# A nanobody interface with a Sphingomonadaceae acyl-CoA thioesterase

The target was an acyl-CoA thioesterase from Sphingomonadaceae.

Target sequence: MNGHIFGGWILSQMDIAAGIAAGVRAKGPVATIAIDGMKFLRPILLGDLLSVYADVRRVGNTSLTIDVEVMVQRRGTMEEMVVTQGVFVFVAIGEDGRPRPVPKE

Starting nanobody, numbered sequentially along the chain: QVQLQESGGGLVQAGGSLRLSCKASGITVSTYIMTWYRQAPGKERELVALIYPNGVTGTVDSVKGRFTISRDNVQNTVYLEMNNLKPEDTAVYYCNAEGPFEPVDYWGQGTQVTVSS

The two are predicted to dock like this:
Amino acid sequence: MNGHIFGGWILSQMDIAAGIAAGVRAKGPVATIAIDGMKFLRPILLGDLLSVYADVRRVGNTSLTIDVEVMVQRRGTMEEMVVTQGVFVFVAIGEDGRPRPVPKE
Amino acid sequence: QVQLQESGGGLVQAGGSLRLSCKASGITVSTYIMTWYRQAPGKERELVALIYPNGVTGTVDSVKGRFTISRDNVQNTVYLEMNNLKPEDTAVYYCNAEGPFEPVDYWGQGTQVTVSS
């Protein structure tokens, strides 16, 4: 047993968090079309307390660019550190999966 | 430096067909979200069709089955094939390039499509 969290799992958590942020801003469904700038800075260990932060970097005509950062608090030490970062791009879609523009504020 | 140049517009009878072209320079169309918009007089510009960098395409419901977007990466050109045209398709059609990671986007000058009944 390794005690490390698989990278695929953390990618899923990042995508969920980013998708929520994108969906709130887009006022409706979104789909992931690109991920870039992934940095796996430190391992995620069993017992870590994870926080995923998603922030809208840019709103385009049909797309949203979301900065995502994963922080952990190590079990037993209260140490906080950034462990993973990435940039996720979403597109606004309708309930039928067809493209739509991102609404104005 | 970046230019999007639309062509292929004109006057056509209802039921007819046109093919619009958007030739790009200064960018590579396969790395951008390439989109066709249209604007009829007195109306807001509306999305018509798009093609993502991965090649997936989409159209809005009003042109479903009639319009097809495509891309030629060798010619660095995006096309909109418009079939079974209706008077309500009359508009200036604009090509747009939106970078998924860049904070800027690019627009062409537009090409007029007029559909007579």

All structures and effects on binding described here were inferred from computational predictions, and none was measured.

## CDR2 and CDR3 at the target's loops and strands

The first mutant changed leucine 50 to isoleucine in the binder's CDR2, where the leucine lay against the target's Thr62 and Pro99. The replacement increased predicted affinity, and this mutant became the reference for comparison. Ile50 kept both partners. Elsewhere, the binder's Glu98 exchanged a salt bridge with target Arg58 for a hydrogen bond to target Thr62, while binder Leu47 and Phe101 reached target Arg100 and Ile35, respectively. Branching nearer the backbone may have subtly reseated the nanobody.

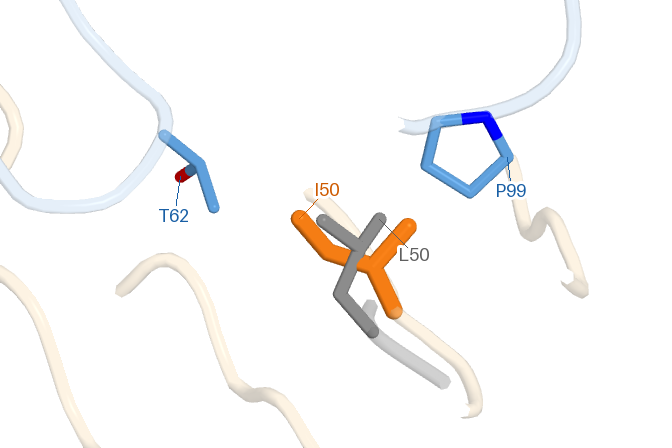
Leucine 50 to isoleucine beside target Thr62 and Pro99, with the old side chain gray, the new one orange and target residues blue. In every panel, a dashed line is a polar contact in that particular model; a bond that most other predictions lack is treated as absent in the text.

The next mutant combined asparagine 54 to serine in CDR2 with proline 100 to tyrosine in CDR3. Asn54 had no persistent partner, whereas Pro100 touched target Val89 and hydrogen-bonded through its backbone to target Thr65. Together the replacements appeared to help modelled binding greatly, and both entered the reference. Ser54 also lacked a stable contact, but Tyr100 kept the proline's interactions and added target Ile33 and Ala34, plausibly covering more hydrophobic surface. Binder Asn96 gained a hydrogen bond to target Asn61, and Phe101 lost its contact with target Ile35. This mutant alone could not apportion the credit.

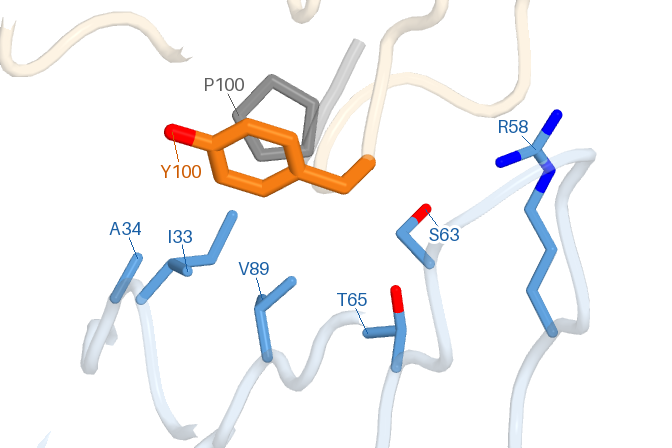
Proline 100 to tyrosine among target Ile33, Ala34, Thr65 and Val89.

Glutamate 98 to threonine altered a CDR3 residue that lay along the target's Gly60–Thr62 loop, hydrogen-bonding to the backbone of Asn61, Thr62 and Ser63 and to the latter two side chains. The mutant's predicted affinity sank far below the reference. No reliable binding arrangement emerged, perhaps because threonine was too short to reach these donors.

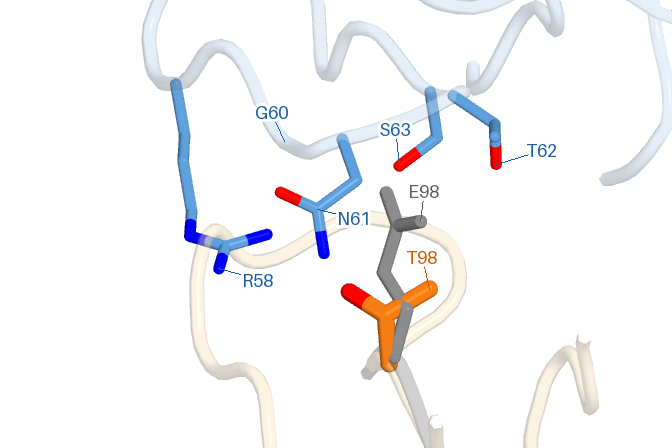
Glutamate 98 to threonine, overlaid on the reference pose near target Gly60 through Ser63.

Tyrosine 100 to proline removed the ring lying on target Ile33, Ala34 and Val89 while leaving Ser54 in place. With proline reintroduced, binding was predicted to weaken. Despite an added backbone hydrogen bond to target Arg58, Pro100 retained only Val89 of those packing partners, and binder Pro103 lost its hold on Arg58. This isolated a contribution from the tyrosine, probably its broader coverage of the strands.

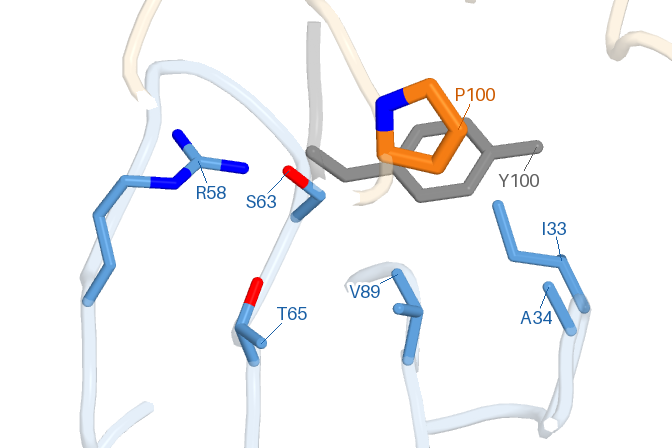
Tyrosine 100 to proline near target Ile33, Ala34, Arg58 and Val89.

Tyrosine 52 to leucine replaced a CDR2 ring resting on target Val91. Computed binding went down sharply. Leu52 touched both Val91 and Pro99 of the target, but binder Leu47 parted from target Pro99 and Arg100, and binder Thr59 lost its backbone hydrogen bond to target Arg98. The tyrosine's shape may have positioned this whole side of the nanobody.

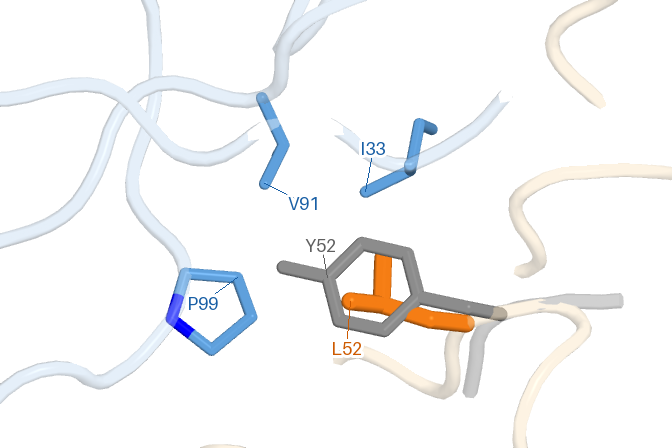
Tyrosine 52 to leucine beside target Ile33, Val91 and Pro99.

## The center of CDR3

Glutamate 98 to proline returned to the binder's hydrogen-bond network with target Asn61, Thr62 and Ser63. The replacement greatly decreased predicted affinity, leaving no credible model of the complex. Proline's side chain cannot accept hydrogen bonds, and its ring may also have distorted CDR3.

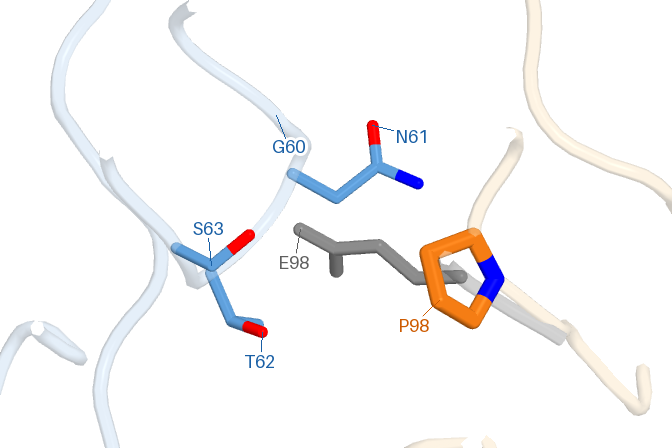
Glutamate 98 to proline, overlaid on the reference pose near target Gly60 through Ser63.

Glutamate 98 to arginine reversed the charge facing the same target loop. This appeared to hurt modelled binding severely, and the mutant could not be docked with confidence. Arginine offered length but donates hydrogen bonds, whereas the loop seemed to require an acceptor; nearby target Arg58 may also have repelled it.

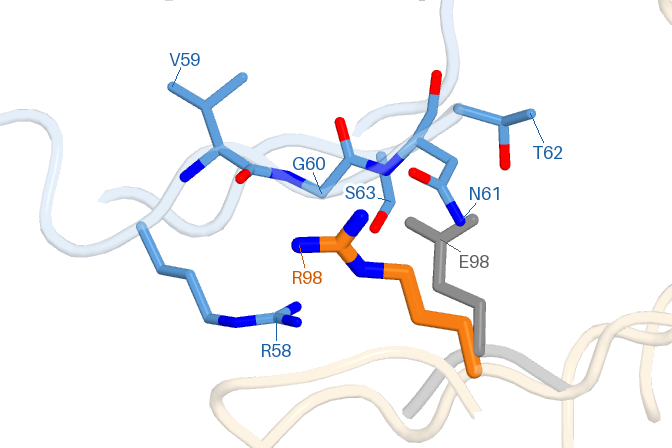
Glutamate 98 to arginine, overlaid on the reference pose near target Arg58 through Ser63.

Tyrosine 100 to leucine put an aliphatic side chain where the ring had covered target Ile33, Ala34 and Val89. The mutant's expected affinity fell below the reference. Leu100 kept Ile33 and the backbone bond to target Thr65 but lost Ala34 and Val89, suggesting that hydrophobicity without the ring's breadth was only a partial substitute.

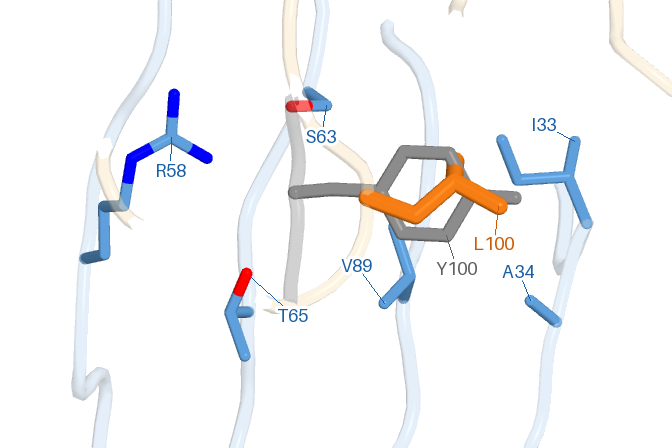
Tyrosine 100 to leucine among target Ile33, Ala34, Thr65 and Val89.

Tyrosine 100 to asparagine presented a small amide to that same patch. With asparagine introduced, binding was predicted to weaken greatly, and no dependable pose remained. A polar group probably suited this nonpolar surface even less than proline or leucine had.

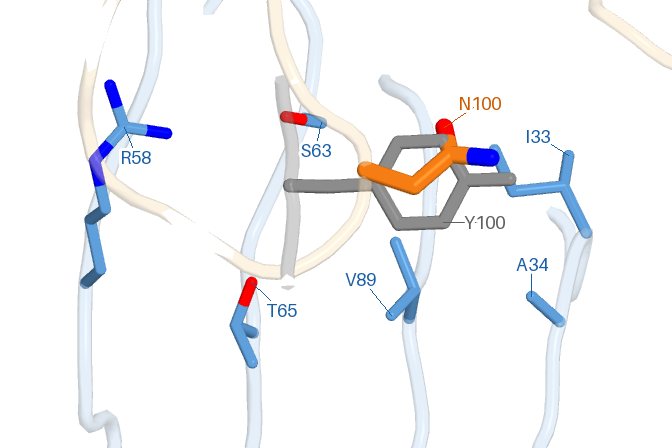
Tyrosine 100 to asparagine, overlaid on the reference pose near target Ile33, Ala34 and Val89.

## CDR2 and the flanks of CDR3

Threonine 59 to tryptophan changed a CDR2 residue that hydrogen-bonded to target Arg98 through both backbone and side chain. Computed binding dropped steeply. The complex was too uncertain to assign contacts, but the indole removed a hydroxyl and may have crowded the target's loop.

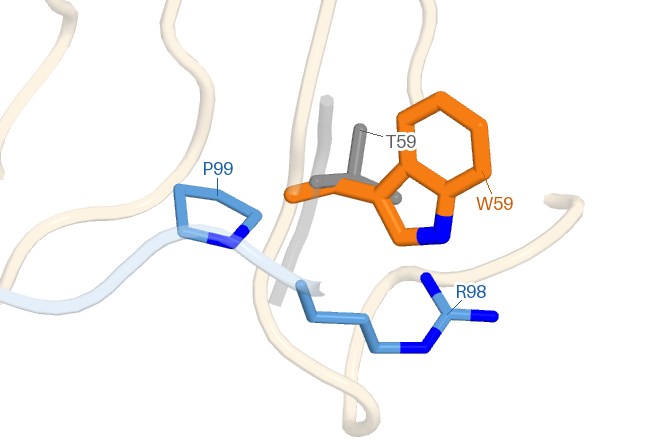
Threonine 59 to tryptophan, overlaid on the reference pose beside target Arg98 and Pro99.

Asparagine 96 to threonine, at the base of CDR3, replaced a hydrogen-bond partner of target Asn61. It markedly decreased predicted affinity. Thr96 only grazed Asn61, and other CDR3 contacts shifted: Phe101 traded target Ala34 for Thr65, and Pro103 left target Arg58 while Glu102 and Asp105 engaged it. The amide may have held CDR3 in an alignment that these new contacts could not make up for.

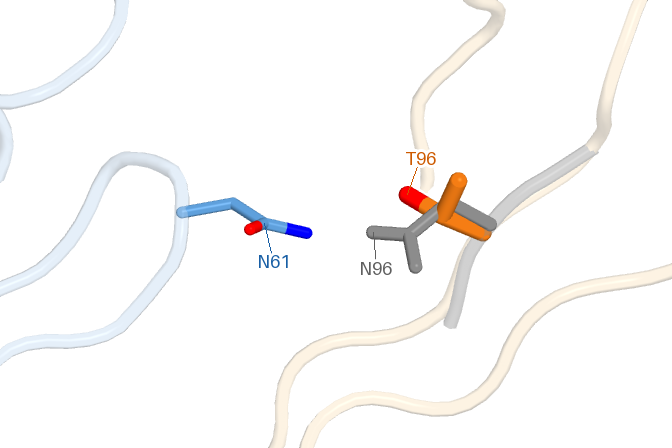
Asparagine 96 to threonine beside target Asn61.

Tyrosine 100 to alanine was paired with proline 103 to tyrosine, altering the binder's contacts with the Ile33 patch and with Arg58 of the target, respectively. The pair appeared very damaging to modelled binding and yielded no trustworthy complex. Lost packing at position 100 was a plausible cause, although the two effects could not be separated.

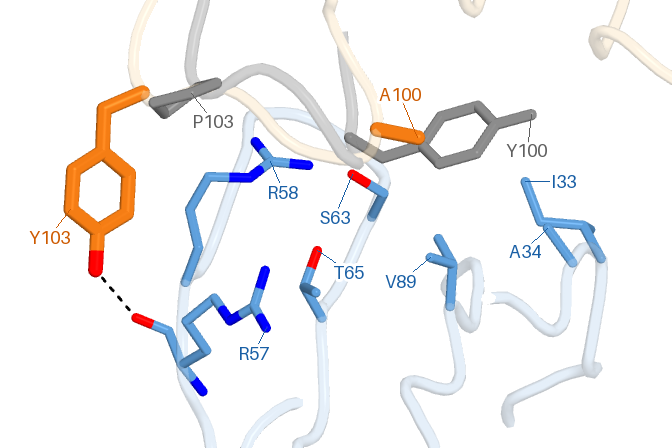
Tyrosine 100 to alanine and proline 103 to tyrosine near target Ile33, Ala34, Arg58 and Val89.

Tyrosine 52 to tryptophan enlarged the binder's ring on target Val91. The mutant's predicted affinity lay far below the reference, and its placement was unresolved. Together with the leucine result, this suggested a site fitted to tyrosine's size and shape.

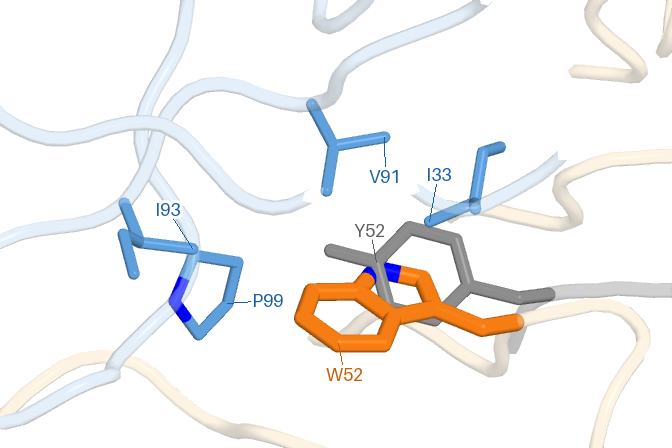
Tyrosine 52 to tryptophan among target Ile33, Val91, Ile93 and Pro99.

## CDR3 around target Arg58

Glutamate 98 to asparagine was combined with glycine 99 to aspartate. The glutamate had bound target Asn61 through Ser63, and the glycine's backbone had hydrogen-bonded to target Arg58. With both introduced, binding was expected to weaken greatly, and no convincing pose was found. Moving the carboxylate along by one residue apparently did not preserve the network, although losing glycine's flexibility could also have contributed.

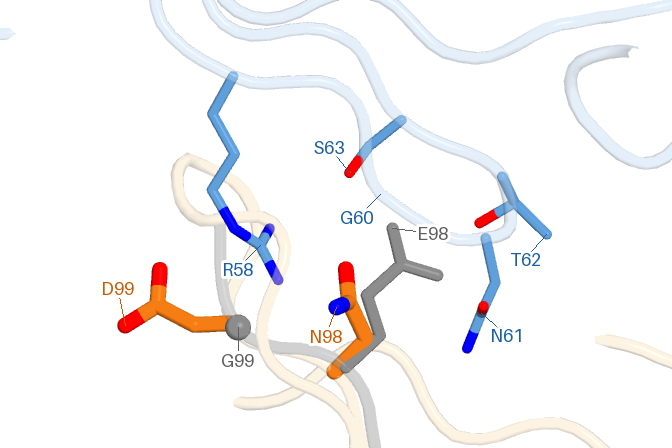
Glutamate 98 to asparagine and glycine 99 to aspartate, overlaid on the reference pose near target Arg58, Asn61 and Ser63.

Valine 104 to alanine trimmed a CDR3 residue that only brushed target Arg58. Computed binding went up, and the mutant became the reference. Ala104 remained just as peripheral, so the contacts did not explain the gain.

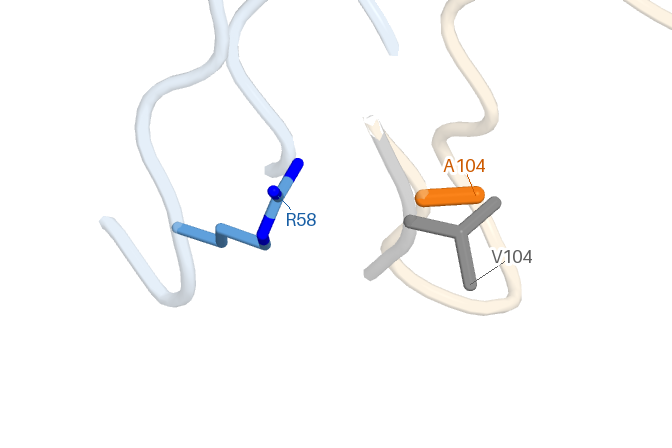
Valine 104 to alanine near target Arg58.

Tyrosine 100 to serine was paired with phenylalanine 101 to tryptophan. The tyrosine had covered target Ile33, Ala34 and Val89, and the phenylalanine target Ala34, Asp36, Val87 and Val89. The replacements greatly decreased predicted affinity. Ser100 kept Val89 and its backbone bond to target Thr65 but lost Ile33 and Ala34; Trp101 exchanged Val87 for target Ile35, and binder Pro103 left target Arg58. A larger neighboring ring apparently could not stand in for the tyrosine, though either replacement may have been harmful.

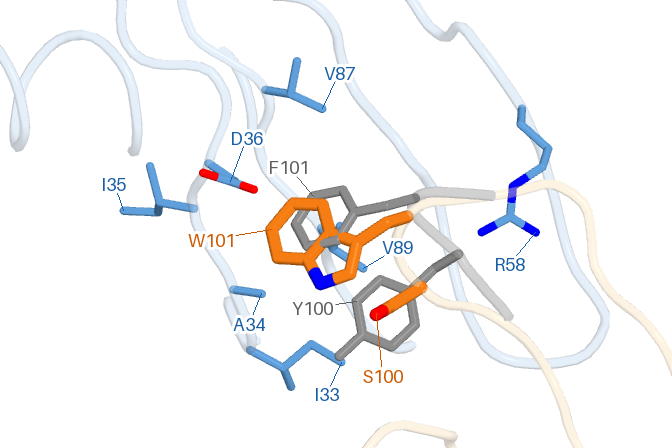
Tyrosine 100 to serine and phenylalanine 101 to tryptophan near target Ile33 through Asp36, Val87 and Val89.

## The interface as a whole

The best design carried leucine 50 to isoleucine, asparagine 54 to serine, proline 100 to tyrosine and valine 104 to alanine. Its interface was modelled with confidence, and it was predicted to bind far better than the starting nanobody.

Final sequence: QVQLQESGGGLVQAGGSLRLSCKASGITVSTYIMTWYRQAPGKERELVAIIYPSGVTGTVDSVKGRFTISRDNVQNTVYLEMNNLKPEDTAVYYCNAEGYFEPADYWGQGTQVTVSS

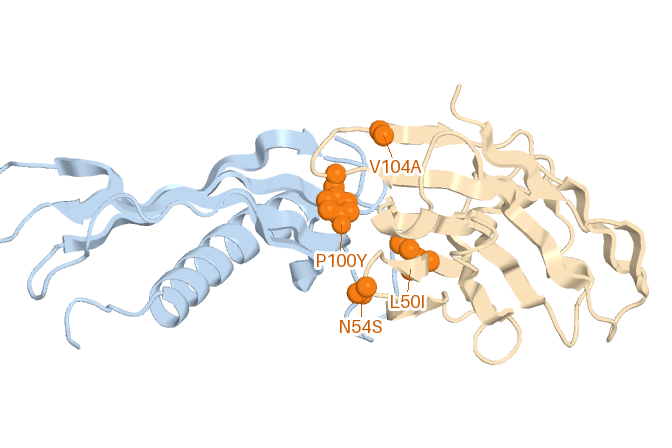
The final complex, with the target pale blue, the binder pale orange and side chains differing from the start as orange spheres.

The predictions favored a binder that engaged three target surfaces. On the hydrophobic strands, they favored Tyr100 spanning target Ile33, Ala34 and Val89, beside Phe101, which was never varied alone. At the target's Gly60–Ser63 segment, they favored the long acceptor side chain of Glu98, supported by the amide of Asn96. Around target Val91, Arg98 and Pro99, they favored the binder's aromatic Tyr52, branched Ile50 and small, hydrogen-bonding Thr59. Alanine was preferred to valine at peripheral binder position 104, while the value of Ser54 remained unestablished.

The binder changes to avoid, according to the predictions, were smaller or nonaromatic residues at 100, any of the tested substitutes for Glu98, threonine at 96, leucine or tryptophan at 52, and tryptophan at 59.